# Mutational analysis of a nanobody designed against a bacterial nucleotidyl transferase domain

The target was a bacterial polymerase nucleotidyl transferase domain-containing protein, possibly represented by a single domain.

Target sequence: MAAEKTKLIKTIDKFIKETNKRFAIKRVVLFGSFVDGRYKKYSDIDLAVVSDGFKNMNYFDRLVALGTIAWKTKTTEIEALGFTEKEYKKADDMDILGEIKKNGKIIYENTALYRRNKDSAK

Starting nanobody, numbered sequentially: QVQLVESGGGSVQAGGSLRLSCAASGVTGGIRLMGWFRQAPGKQREFVAAIDIRLGANYYADSVKGRFTITRDNAKNTMYLQMDSLKPEDTAVYYCNAAITDPDTPEPSYWGQGTQVTVSS

A model of the two together, with the target as the first chain:
């Protein structure tokens, strides 16, 4: 448990650091099996990355860009989706982002109050 | 290597329907997202619809919501776009796209050659 949690945090931090170089991240939300109790030992790490750097990119280009970063950083257990802040704020219950916003856990947020405490959104 | 082959394009009157197919072959195990884009003459290629294969979530451009439905046949590794209530502005070449997160593939996106859809007023 402690070793697995340390690997999870290290993997996510590595991905976020590299992603932040290209897309100024406003927020990262963990969702999927780690949040909804359907966890398996080798489950992928599902992240929603919120950044206005995605503003002029379609969903496919966002998935490719984030997947390329995961490949580059050797964090391919991360399966990341990209959204703009406008999309995140506008999300409703009828799409995947609405579900993520409702049931996910914010694990990174670029505000003065939350930058030093990644788990403050629990 | 993934190959994508579109079919089902054609000509139809406004208000009509067409069903596009995209068959994926080759090394397909890493495909995460499959979808459709379209490009009308003189315009930029635009997103139409996609399905996230792992999550089962569907995404639609606002211009096609309620008229277009994306589905996937897992057994045949084939994706469909049902296009109902077609309008002349839906006239375009429609491209299938697949996004892959497989670490052994340096090109995480694949495109079909396109299929023409023409909607007459």

All structures and binding effects were predicted computationally rather than measured.

## Step 1. E107W

Binder Glu107, in CDR3, had no consistent contact with the target. Relative to the starting design, E107W was predicted to benefit binding, and the variant became the template. Trp107 lay against target Leu63 and Val64, while binder Pro106 gained contact with target Gly67. The large ring probably covered a nonpolar helical surface poorly suited to a carboxylate.

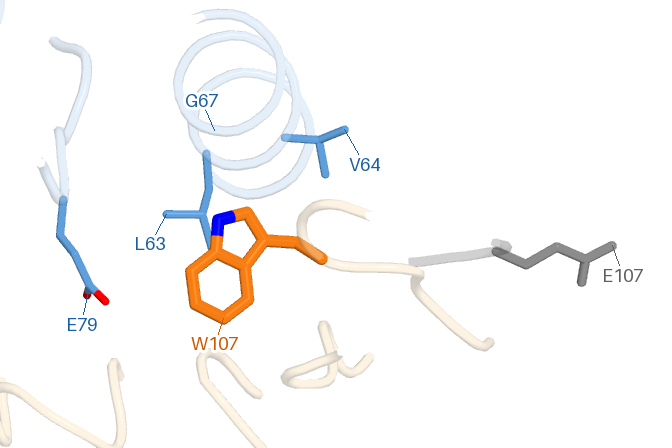
E107W near target Leu63, Val64, Gly67 and Glu79, with the old side chain in gray, the new one in orange and target residues in blue. Dashes in these pictures mark polar contacts in a single prediction; some don't hold up in repeat predictions, and the text doesn't count them.

## Step 2. A50K

Binder Ala50, in CDR2, contacted target Phe60. The predicted effect of A50K on binding was strongly unfavorable, and the template was retained. The variant could not be placed reliably on the target. A long, charged side chain presumably did not fit the nonpolar space around Phe60.

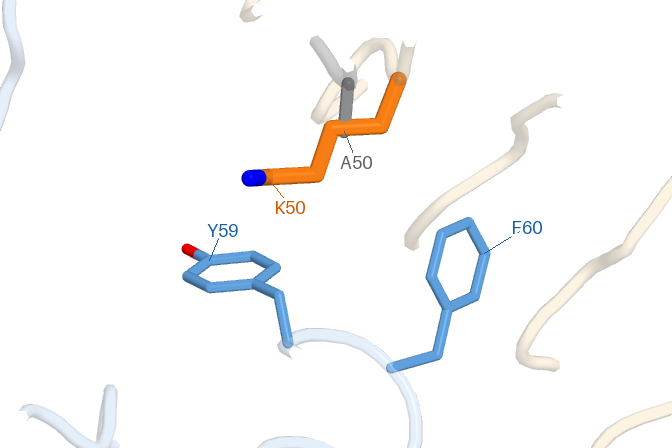
A50K with target Tyr59 and Phe60.

## Step 3. P106Y

Binder Pro106, in CDR3, rested against target Gly67 and Thr68. The P106Y variant was predicted to bind more weakly than the template and was set aside. Tyr106 touched target Thr68 and Trp71. Binder Trp107 exchanged target Val64 for Gly67, and binder Ala50 lost target Phe60. Replacing the compact, rigid proline may have shifted the loop and loosened packing elsewhere.

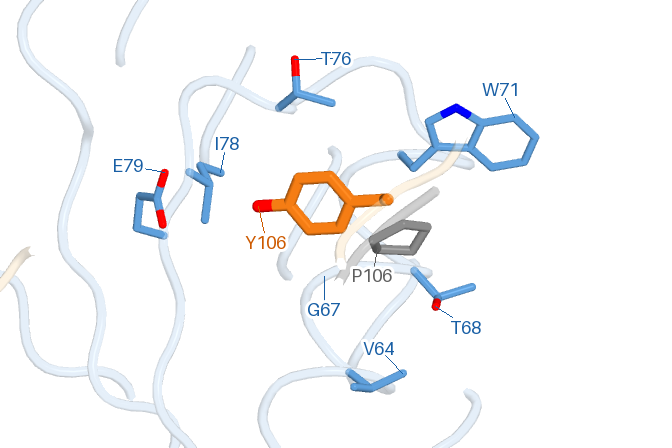
P106Y with nearby target residues, including Gly67, Thr68 and Trp71.

## Step 4. A98P

Binder Ala98, at the base of CDR3, only grazed target Phe60. Adopting A98P was predicted to cause a large loss of binding, so the template stood. No dependable binding arrangement emerged. Because proline restricts the backbone and lacks an amide hydrogen, it may have distorted the segment holding binder Asn97 and Ala99 against Phe60.

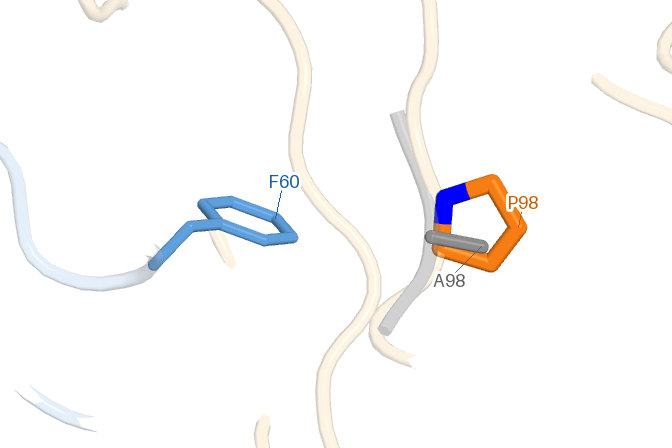
A98P overlaid on the template's pose, with target Phe60.

## Step 5. L33Y

Binder Leu33, in CDR1, lay against target Phe60 and Leu63. L33Y was predicted to be highly detrimental to binding and was not retained. The modelled complex was too uncertain to assign contacts. A bulkier ring bearing a polar hydroxyl was probably difficult to accommodate at this nonpolar site.

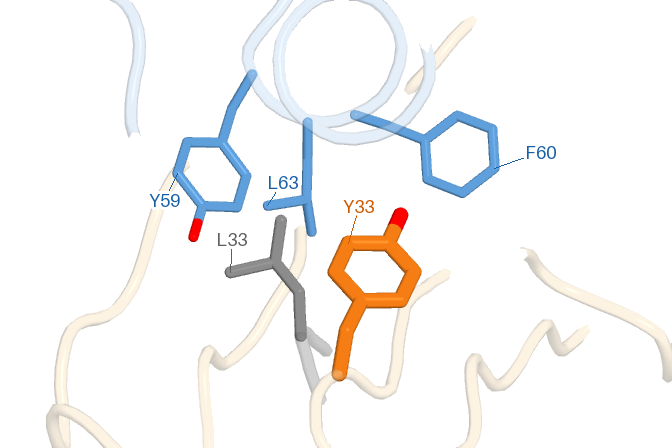
L33Y with target Tyr59, Phe60 and Leu63.

## Step 6. W107Y

Binder Trp107 covered target Leu63 and Val64. For W107Y, the computed effect on binding was favorable, and this variant became the template. Tyr107 kept both contacts and added a hydrogen bond to target Glu79, while binder Arg54 lost its salt bridge to that residue. Combining aromatic packing with a polar bond may have helped, although the exchange at Glu79 left the source of the gain uncertain.

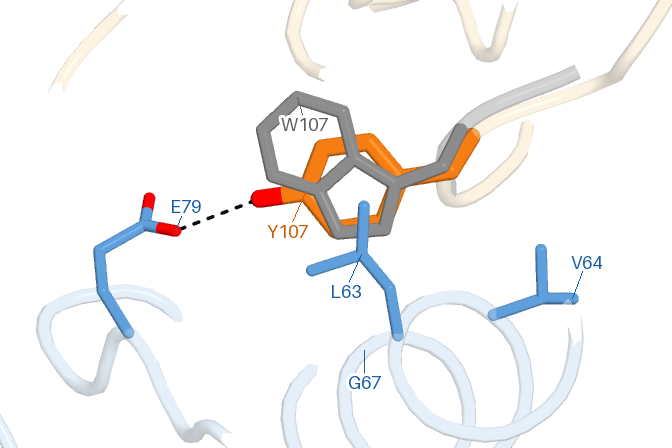
W107Y with target Leu63, Val64, Gly67 and Glu79.

## Step 7. S109Q

Binder Ser109, in CDR3, made no persistent target contact. Predicted binding of the S109Q variant was stronger than that of the template, and the mutation was carried forward alongside Tyr107. Gln109 reached target Phe60 and Val64. The longer side chain probably extended the packed surface while leaving its amide accessible to water.

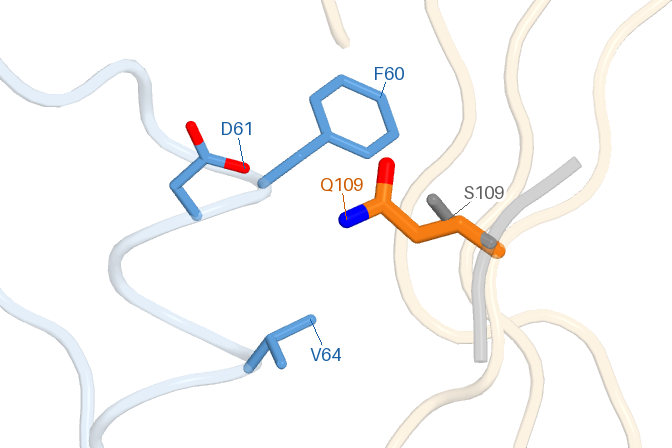
S109Q with target Phe60, Asp61 and Val64.

## Step 8. Y107W

In the new template, binder Tyr107 contacted target Leu63 and Gly67 and hydrogen-bonded to target Glu79. Reverting through Y107W was predicted to leave binding essentially unchanged, and tyrosine was kept. Trp107 met target Leu63 and Val64, and binder Arg54 regained its salt bridge to Glu79. These alternative arrangements may have offset each other. The advantage of tyrosine in step 6 thus did not recur with binder Gln109 present, for reasons the contacts did not establish.

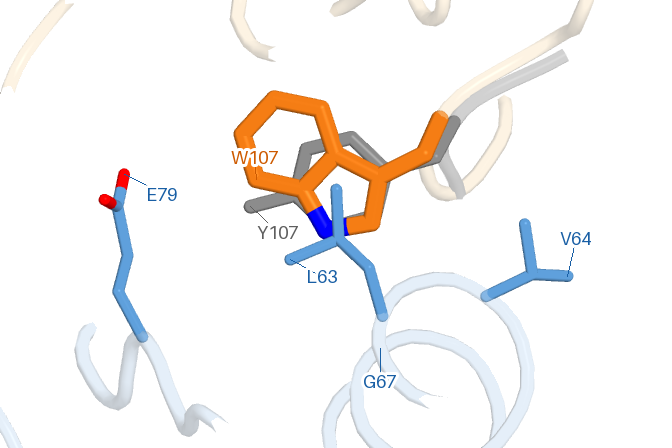
Y107W with target Leu63, Val64, Gly67 and Glu79.

## Step 9. Y59M

Binder Tyr59, in CDR2, contacted the target's own Tyr59, Phe83 and Ile96. Y59M was expected to be detrimental to binding relative to the template and was discarded. Met59 retained only the contact with target Tyr59. Binder Asp52 gained a hydrogen bond to that tyrosine, but binder Phe47 lost contact with it, and binder Leu55 separated from target Phe31. A flexible chain apparently filled this patch less well than a broad ring.

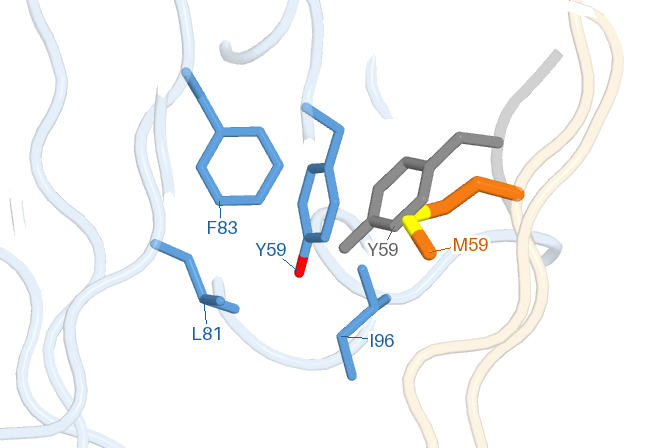
Y59M with target Tyr59, Leu81, Phe83 and Ile96.

## Step 10. Y59R

Binder Tyr59, still against target Tyr59, Phe83 and Ile96, was next replaced with arginine. The modelled effect of Y59R on binding was unfavorable, leaving the template unchanged. Arg59 preserved these contacts and formed salt bridges with target Glu87 and Asp95, but also approached the like-charged target Arg62. Repulsion and the cost of shedding water may have outweighed the new ion pairs. Together with Y59M, this suggested a preference for an aromatic ring.

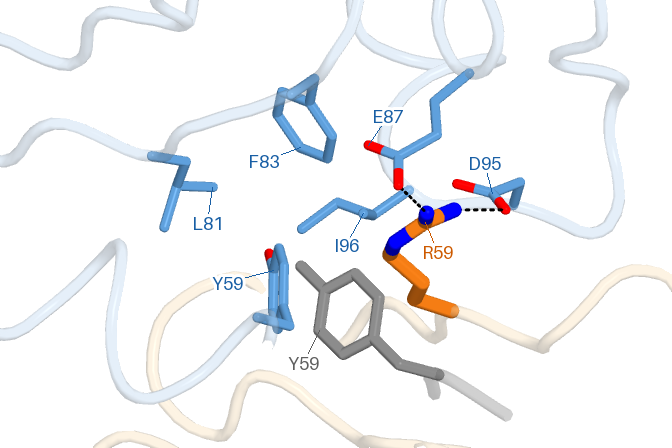
Y59R with target Tyr59, Leu81, Phe83, Glu87, Asp95 and Ile96.

## Step 11. P103R

Binder Pro103, in CDR3, made only marginal contact with target Trp71. The P103R variant's predicted binding was on par with that of the template, which was retained. Arg103 likewise only brushed Trp71, suggesting that the side chain at this peripheral position contributed little.

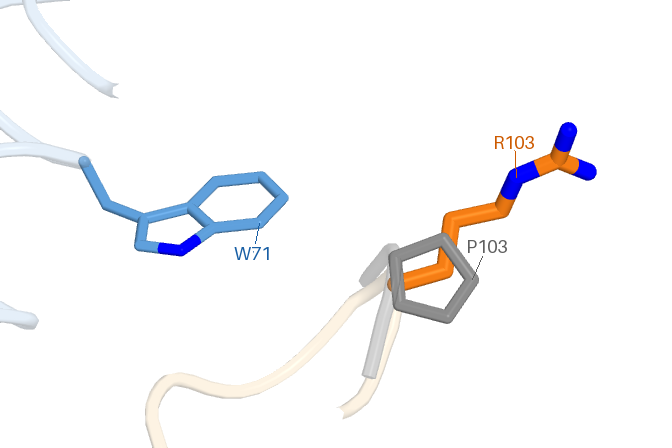
P103R with target Trp71.

## Step 12. Y107I

Binder Tyr107 lay against target Leu63 and Gly67 and bonded to target Glu79. Introducing Y107I was predicted to bring a large loss of binding, and it was not adopted. Ile107 touched target Val64 and Gly67 but reached neither Leu63 nor Glu79. Binder Arg54 recovered its Glu79 salt bridge, whereas binder Pro106 lost target Thr68 and binder Gln109 lost target Phe60. Hydrophobicity alone appeared insufficient, probably because isoleucine lacked the reach and flat face of tyrosine or tryptophan.

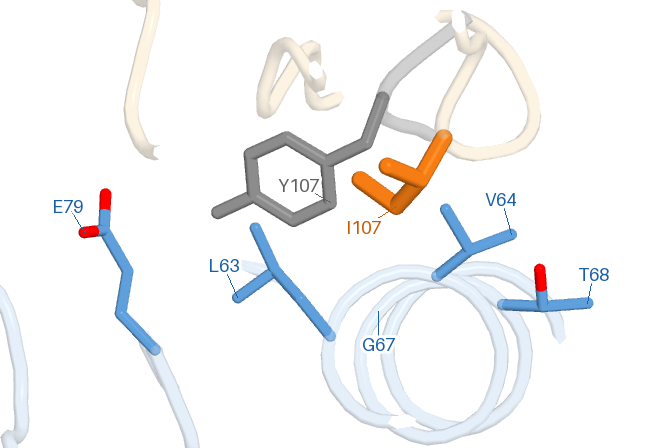
Y107I with target Leu63, Val64, Gly67, Thr68 and Glu79.

## Step 13. L33I

In this template, binder Leu33 touched target Tyr59, Phe60 and Leu63. L33I was predicted to impair binding and was not carried forward. Ile33 kept Phe60 and Leu63 but lost target Tyr59. Since isoleucine differs from leucine only in branching, this result and L33Y pointed to a site sensitive to side-chain shape.

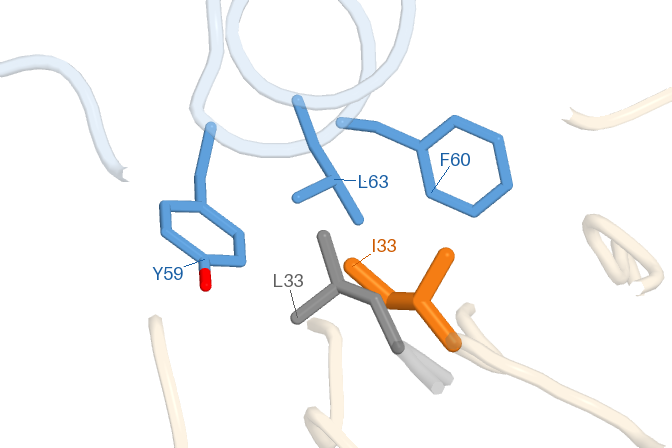
L33I with target Tyr59, Phe60 and Leu63.

## Step 14. T105F

Binder Thr105, in CDR3, had no stable target contact. T105F had no appreciable effect on predicted binding, so the template remained. Phe105 also failed to engage the target, and binder Tyr107 lost contact with target Gly67. The added ring presumably offered little because it had no target surface to cover.

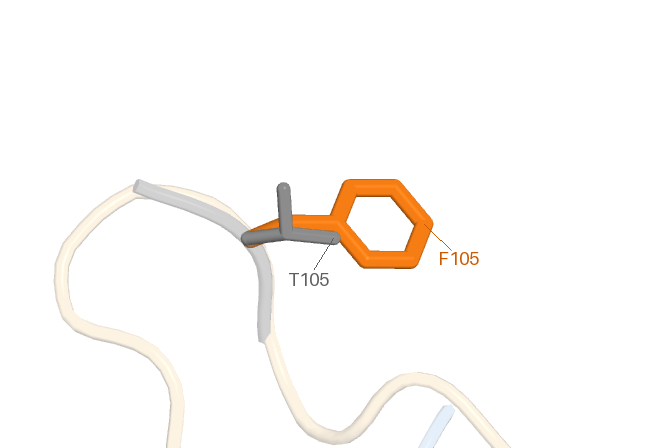
T105F, with no target residue close enough to be drawn.

## Step 15. Y107G

Y107G removed the binder side chain that contacted target Leu63, Gly67 and Glu79. This variant was predicted to bind far more weakly than the template, which was kept. Gly107 only skimmed target Val64. Binder Pro106 lost target Gly67, although binder Pro103 gained target Thr76. Losing the ring probably left the helix uncovered and the loop more flexible.

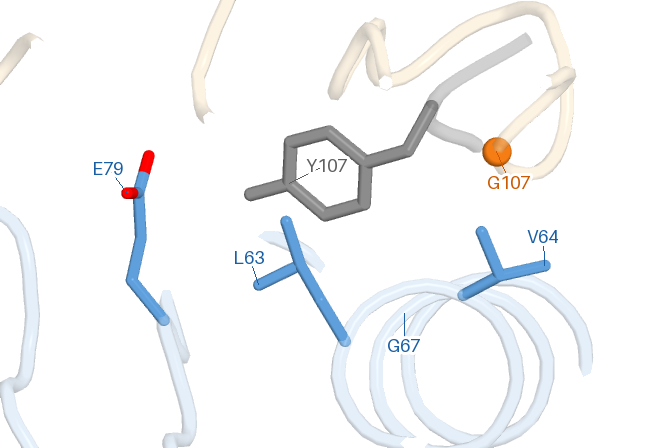
Y107G with target Leu63, Val64, Gly67 and Glu79.

## Final design and target preferences

The best design arose in step 7 and differed from the start by E107Y and S109Q. Its predicted binding was far better than that of the starting nanobody, with moderate confidence in the modelled interface.

Final sequence: QVQLVESGGGSVQAGGSLRLSCAASGVTGGIRLMGWFRQAPGKQREFVAAIDIRLGANYYADSVKGRFTITRDNAKNTMYLQMDSLKPEDTAVYYCNAAITDPDTPYPQYWGQGTQVTVSS

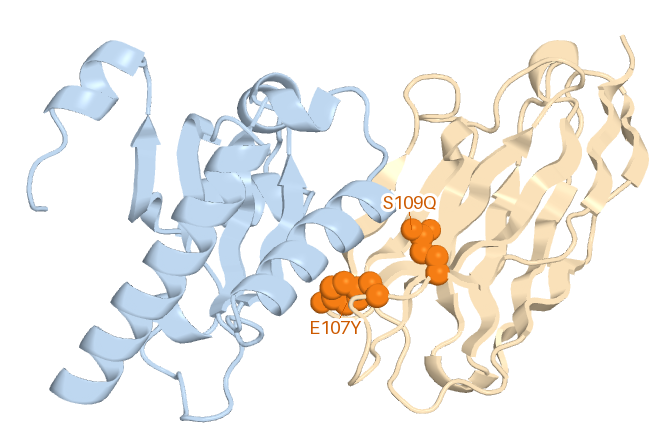
The final complex, with the target in pale blue, the binder in pale orange and side chains differing from the start as orange spheres.

The predictions favored close, largely nonpolar packing around target Phe60, which was surrounded by binder Leu33, Phe37, Phe47, Ala50, Asn97, Ala99 and Gln109. On the binder, they favored leucine at 33, small alanine at 50, proline at 106 and glutamine at 109. Binder position 107 was best served by tyrosine or tryptophan over target Leu63, and binder position 59 by tyrosine against target Tyr59, Phe83 and Ile96. Binder Arg32 and Arg54 formed salt bridges with target Glu79 and Asp46, respectively, but were not varied.

Binder positions 103 and 105 tolerated the substitutions tried without predicted gain. The predictions most strongly disfavored lysine at binder position 50, tyrosine at 33, proline at 98, and isoleucine or glycine at 107. They also argued against isoleucine at 33, tyrosine at 106, and methionine or arginine at 59, even when arginine added salt bridges.